The target is HypC, a small bacterial protein that helps hydrogenases mature. Its binding site is a largely hydrophobic surface of strands and adjoining loops.

Target sequence: MCLAIPGKIVEFEEKNGIRIGKVDFGGVTRQVFLDFVPEARVDDFVLVHVGFAISRLDEAEAERTYRALESMGVLDEEPGGGPGPEPDPTR

Starting minibinder, 89 residues: PSAAERARMLRRTLRRLRRTVRRIRRMAEEEAGIPPAPGAPPGEISEEELHDIFIRFAAHPGVSAAAKRRMRRLLRRFLLRHDLLIMLA

Folding the sequences together gives this model.
């Protein structure tokens, strides 16, 4: 189990009653279940744990969280898990 | 908080987390016929099993809307408590 990691929603879709978003974690994009944060939209930041968004963050909160994790040297782990990796080929 | 306070919070959080996992598994089996993962420790649930339950419950034609809502609440509760557990450790 990895730490909860902030990321930015790039896009999302609904499939089979499940909201799945593409979330950018500082250059790595992962699919994330968004169902528990129904208010979240594209360009919002979310805290992601075990492949689920668990809360919405404002930009300042996301920045502080990301910098704290970066300073601890933990950002090379899988960001919050996910339904499967979908790396951005342009990053 | 003191080291003793942190330890008490950690123990409480762990107990609540294990109870939530048992409820998730019981409901998954009773409502959707999803058996527990083979060899899974009691009170622990893998990311793979959690995702499988979430997906199969959402798509299950025989599970009532009320049961789906109850499972979503349990899953969210697990995630929040698990996040708290990591922060306390």
């Amino acid at each position: 189990m990895c730490l909860a990691i902030p990321g930015k929603i790039v896009e999302f879709e609904e499939k089979n009653g499940i909201r799945i978003g593409k979330v950018d974690f500082g250059g790595v994009t992962r699919q994330v279940f968004l169902d528990f944060v129904p208010e979240a939209r594209v360009d919002d930041f979310v805290l992601v744990h075990v492949g689920f968004a668990i809360s919405r963050l404002d930009e300042a909160e996301a920045e502080r969280t990301y910098r704290a994790l970066e300073s601890m040297g933990v950002l090379d782990e899988e960001p919050g898990g996910g339904p499967g990796p979908e790396p951005d080929p342009t990053r | 908080p003191s080291a003793a306070e942190r330890a008490r919070m950690l123990r409480r959080t762990l107990r609540r987390l294990r109870r939530t996992v048992r409820r998730i598994r019981r409901m998954a089996e009773e409502e959707a016929g999803i058996p527990p993962a083979p060899g899974a420790p009691p009170g622990e649930i893998s990311e793979e099993e959690l995702h499988d339950i979430f997906i199969r419950f959402a798509a299950h034609p025989g599970v009532s809307a009320a049961a789906k809502r109850r499972m979503r609440r349990l899953l969210r509760r697990f995630l929040l408590r698990h996040d708290l557990l990591i922060m306390l450790a």

All structures and binding outcomes here are computed, not measured.

At the start, binder helices 2 and 3 cover the target's Ile18, Phe33, Phe36, Val50, Phe52 and Ile54, along with its polar Asp35 and His49. Each round is compared with the parent sequence, the best design so far.

Round 1. Would you expect E47D to destabilise the complex?

Result: No, predicted stability stays about the same. On binder helix 2, glutamate and the shorter aspartate both rest against target Val50, suggesting that the acid's length matters little. The parent keeps Glu47.

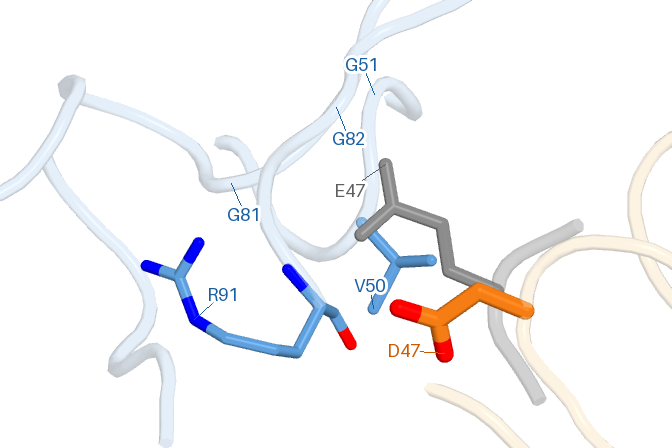
E47D near target Val50, Gly51 and Arg91, with the old side chain gray, the new one orange and target residues blue. Dashes in these pictures mark polar contacts in a single prediction; the text follows the consensus of the predictions, so the two can differ.

Round 2. Does L75V reduce binding to the target?

Result: No, it greatly increases predicted binding. Leu75 on binder helix 3 touches target Phe36, whereas valine touches both Phe36 and Phe52. The smaller hydrophobic side chain may let the helix settle better against these rings, although binder Arg72 loses contact with target Phe36, and binder Leu80 with target Ile54. L75V is carried forward.

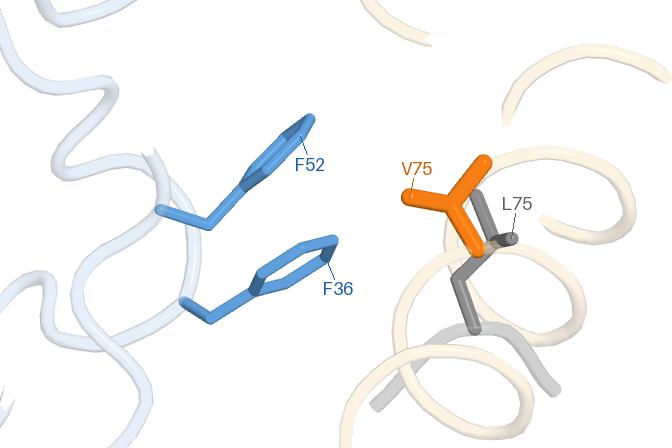
L75V beside target Phe36 and Phe52.

Round 3. With R18M, H51I and R72V, is binding tightened or loosened?

Result: Greatly loosened in the prediction, with no reliable bound arrangement. In the parent, His51 lies against target Phe33 and Phe52 and hydrogen-bonds to the Val50 backbone. Binder Arg72 forms a salt bridge with target Asp35, while Arg18 on helix 1 has no lasting contact. Isoleucine and valine cannot make those polar bonds, a plausible cause, but no single replacement can be blamed. All are dropped.

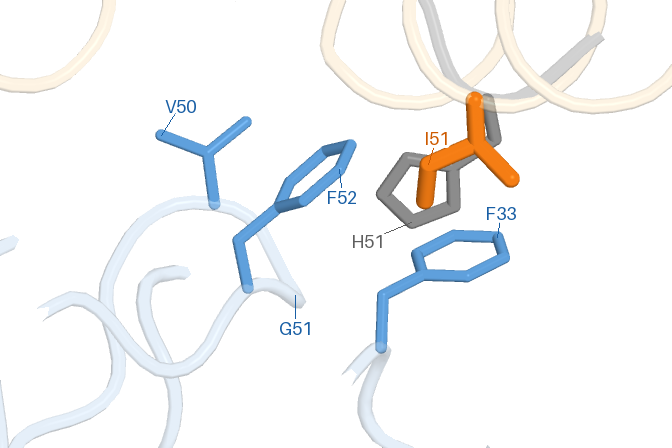
H51I laid onto the parent's pose, near target Phe33, Val50 and Phe52.

Round 4. If you tried L50Y, what outcome would you anticipate?

Result: A steep decline in predicted binding. Leu50 on binder helix 2 sits against target Phe52, and the tyrosine variant cannot be placed with confidence. A bulky ring with a hydroxyl probably fits this spot poorly. Leu50 stays.

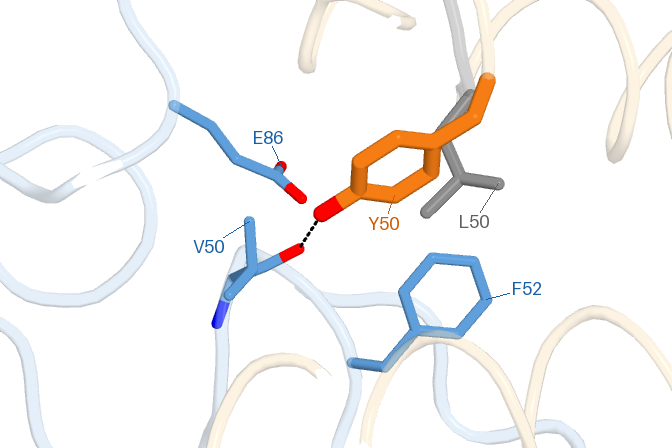
L50Y near target Val50, Phe52 and Glu86.

Round 5. Would swapping the parent sequence for the R76I variant improve the binder?

Result: No, it is a predicted setback. Arg76 on binder helix 3 touches target Phe36 and hydrogen-bonds to its backbone. Isoleucine keeps the packing and reaches target Ile54, but loses the bond. A long, polar side chain may suit this position better than a branched, hydrophobic one. Arg76 stays.

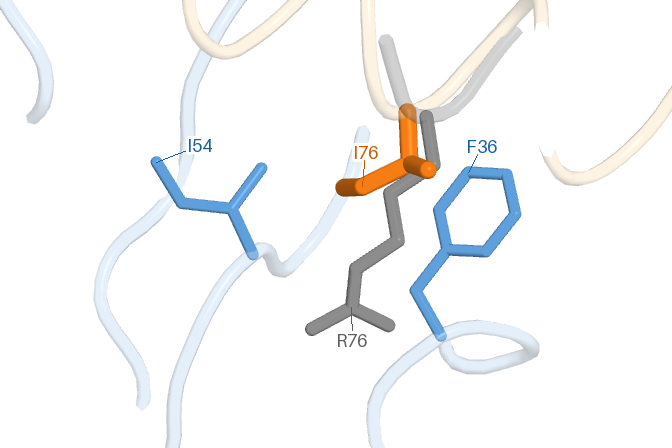
R76I beside target Phe36 and Ile54.

Round 6. In the computational model, does D83L tighten or loosen the complex?

Result: It tightens the modelled complex. Asp83 on binder helix 3 contacts target His49; leucine keeps that contact and adds target Ala4. The gain may come from nonpolar packing and from no longer having to partly bury a charge. D83L joins the parent sequence.

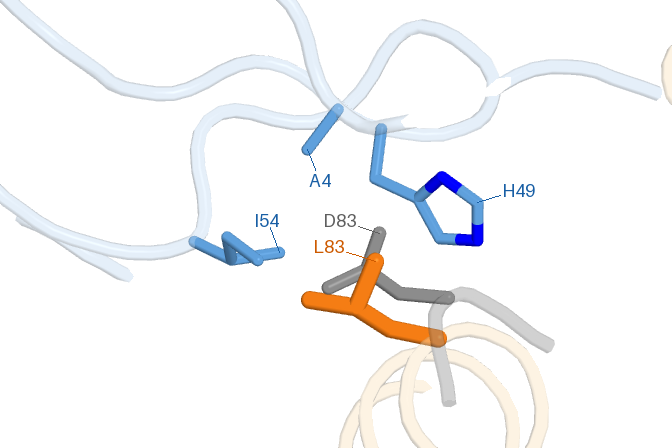
D83L near target Ala4, His49 and Ile54.

Round 7. Would you expect L10Y, E47R and R72K together to destabilise the complex?

Result: No, the complex is predicted to be stabilised. Binder Arg47 still meets target Val50 and also reaches Gly82 and Pro83 in the target's tail. Binder Lys72 keeps arginine's hydrogen bond to the target Gly17 backbone and makes a salt bridge with Asp35, which this parent lacks. Position 10 on helix 1 has no steady target contact before or after, and binder Ile55 and Ala58 lose touch with target Ile18. The new contacts may explain the gain, but credit cannot be divided. All three replacements are carried forward.

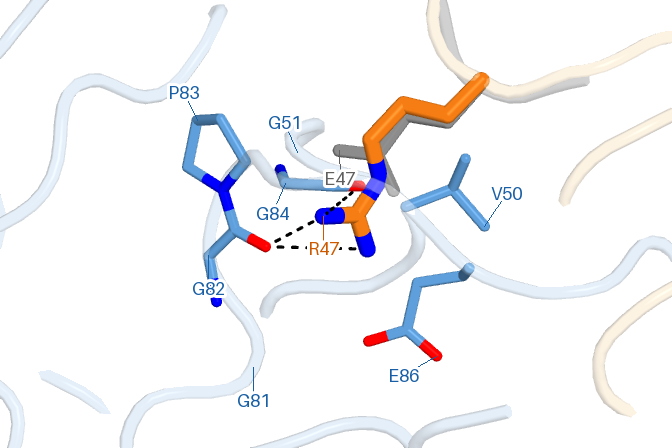
E47R near target Val50, Gly82 and Pro83.

Round 8. Does combining R47S, F54M and H82I reduce binding?

Result: Yes, predicted binding falls sharply, and no dependable complex emerges. In the parent, Phe54 on helix 2 nestles among target Ile18, Phe33, Asp35, Phe36 and Phe52. Binder His82 hydrogen-bonds to target His49, and binder Arg47 reaches the tail. The ring, the bonding group and the long reach disappear together, so any could contribute. The parent sequence stands.

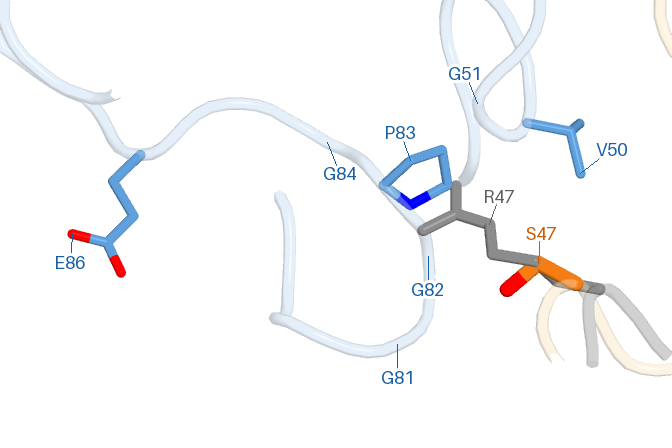
R47S near target Val50, Gly82 and Pro83.

Round 9. With L85A, is binding tightened or loosened?

Result: Seemingly neither, in the prediction. Leu85, near the end of binder helix 3, leans on target Pro89, while alanine has no lasting contact. That touch on the tail appears dispensable. The parent keeps Leu85.

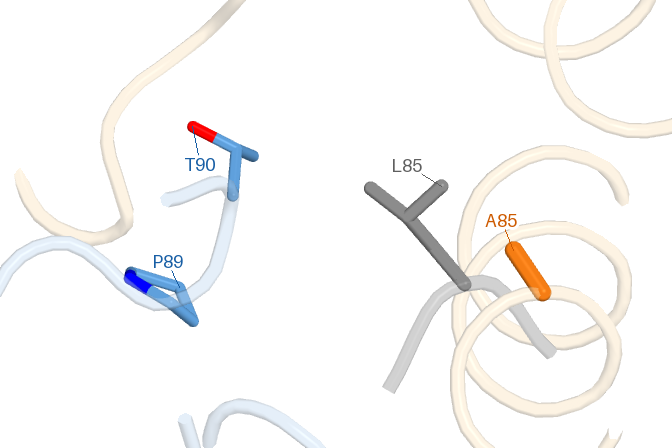
L85A near target Pro89 and Thr90.

Round 10. What outcome for binding would you anticipate from I86L?

Result: Essentially no predicted change. Both isomers at binder position 86 rest on target Met1, so their branching seems unimportant here. Binder Arg47 gains a contact with target Gly80 without evident benefit. Ile86 stays.

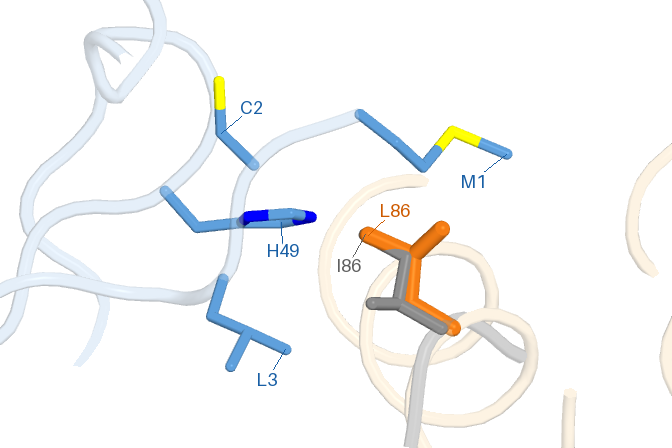
I86L near target Met1, Cys2, Leu3 and His49.

Round 11. Would the R18Y variant improve on the parent sequence?

Result: No, it is predicted to be a lateral change. Arg18 on binder helix 1 only grazes target Arg91, and tyrosine finds no steady partner, consistent with a position outside the main interface. The replacement is not kept.

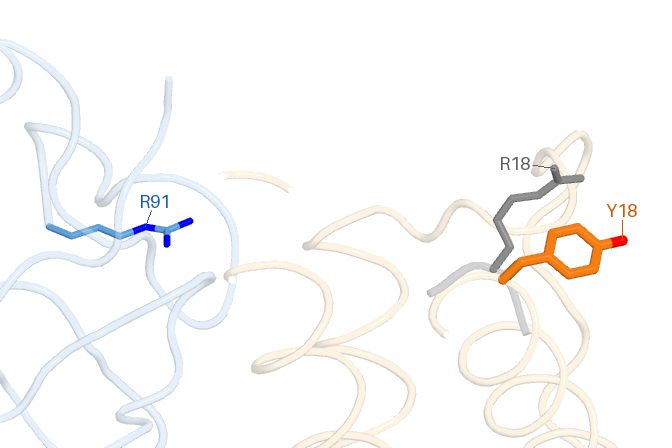
R18Y near target Arg91.

Round 12. In the model, does R76E tighten or loosen the complex?

Result: Neither; modelled binding is about the same. In this parent, Arg76 touches target Phe36 without the earlier hydrogen bond, and glutamate does likewise. Positive charge thus seems unnecessary. Set beside R76I, this suggests a preference for flexible, polar side chains, though the parents differ. Arg76 remains.

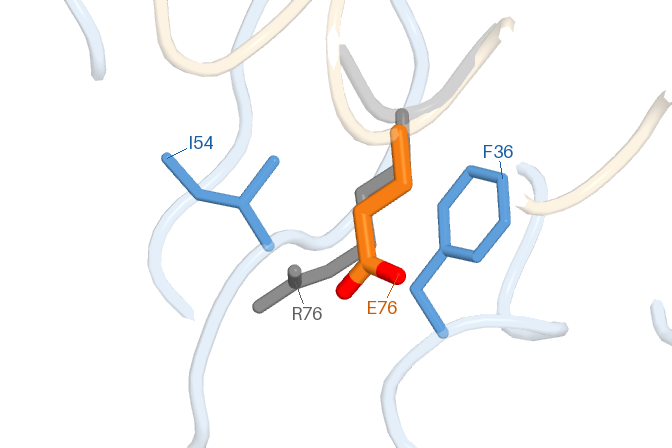
R76E beside target Phe36 and Ile54.

Round 13. Would you expect Y10F, V75K and H82M to destabilise the complex?

Result: Yes, severe destabilisation is predicted, with no trustworthy placement of the binder. V75K puts a charge where valine meets target Phe36 and Phe52, and H82M removes the ring that hydrogen-bonds to target His49. Either seems a likelier cause than Y10F, at a position with no steady target contact, but the round does not separate them. None is kept.

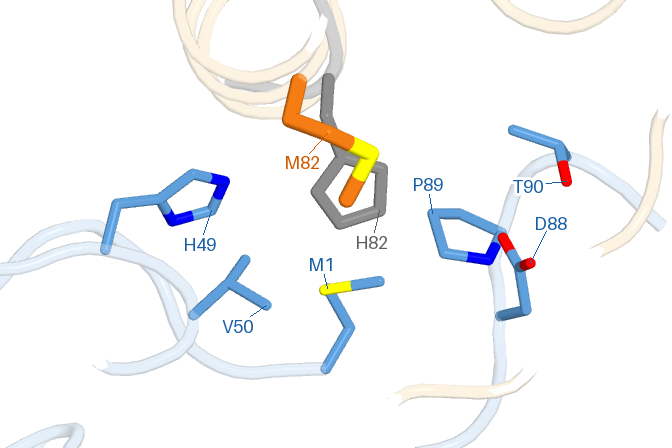
H82M laid onto the parent's pose, near target Met1, His49 and Pro89.

Round 14. Does I86V reduce binding to the target?

Result: No, predicted binding holds. The shorter valine gives up target Met1 and merely brushes Cys2 and Leu3, again suggesting that this end of binder helix 3 is tolerant. The parent retains Ile86.

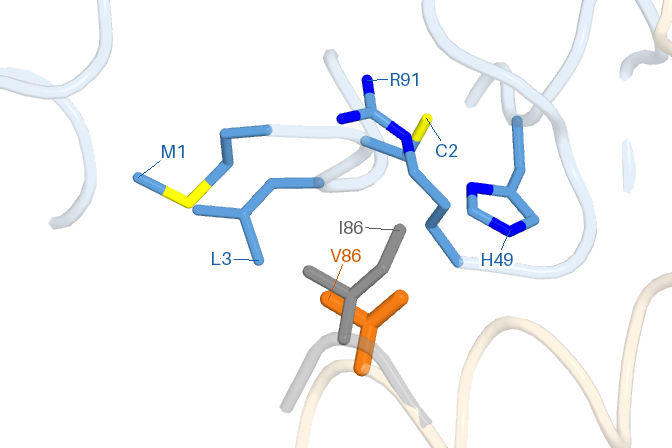
I86V near target Met1, Cys2 and Leu3.

Round 15. With H82I alone, is binding tightened or loosened?

Result: Loosened, by the look of the model. His82 on binder helix 3 hydrogen-bonds to target His49 and touches Pro89, whereas isoleucine only rests against His49. The binder shifts, and its Leu83 loses target Ala4, so the hydrogen bond may help position the helix. The decline is smaller than in round 8, implying that R47S, F54M or both add to the loss there. His82 stays.

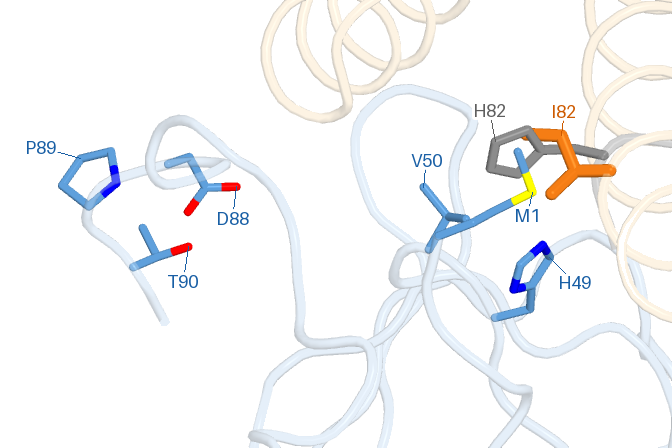
H82I near target Met1, His49 and Pro89.

Round 16. If you tried L79R, what would you anticipate?

Result: A large decline in predicted binding, leaving no convincing bound structure. Leu79 on binder helix 3 is surrounded by target Phe36, His49, Val50, Phe52 and Ile54. This mostly nonpolar pocket probably cannot accommodate arginine's length and charge. Leu79 stays.

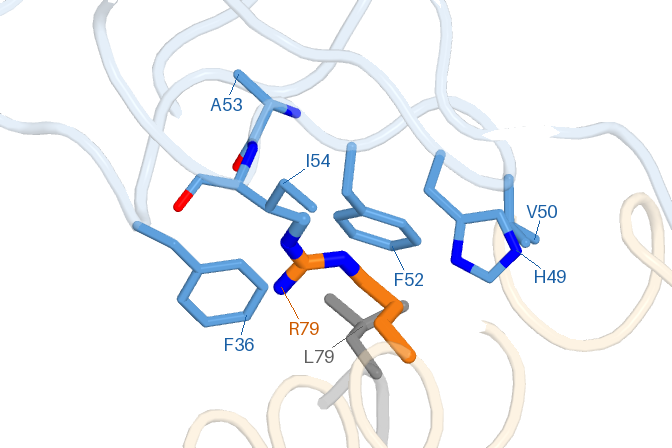
L79R among target Phe36, His49, Val50, Phe52 and Ile54.

The best design overall comes from round 7. It carries L10Y, E47R, R72K, L75V and D83L, and is predicted to bind far better than the start, with a confidently modelled interface.

Final sequence: PSAAERARMYRRTLRRLRRTVRRIRRMAEEEAGIPPAPGAPPGEISREELHDIFIRFAAHPGVSAAAKRRMKRLVRRFLLRHLLLIMLA

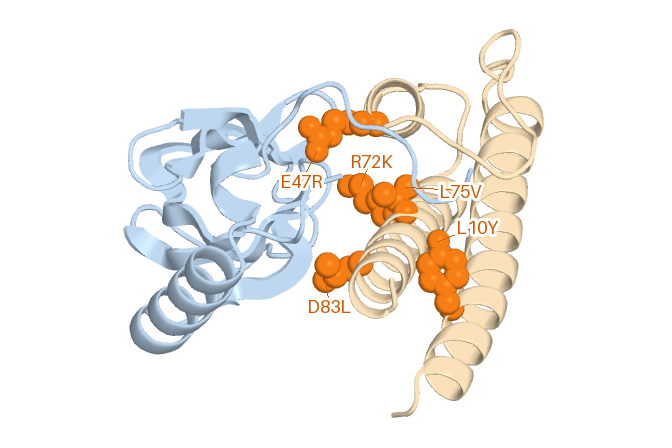
The final complex, with the target pale blue, the binder pale orange and side chains that differ from the start as orange spheres.

The predictions favor a binder that covers the target's Phe33, Phe36 and Phe52 with well-fitted hydrophobic side chains: Leu50, Phe54, Leu79 and a compact Val75. Binder Leu83 extends this packing to target Ala4 and His49.

Around that core, they favor binder His82 hydrogen-bonding to target His49. Support is less direct for binder His51 bonding to the target Val50 backbone, Lys72 pairing with target Asp35 and Arg47 reaching the target's tail, since their roles are tested only in combined replacements. Binder positions 18, 85 and 86 tolerate the single replacements tried, and position 76 accepts either charge.

The predictions argue against a bulky tyrosine at binder position 50, isoleucine at 76 or 82, and charge in the hydrophobic core, at 79 and probably at 75.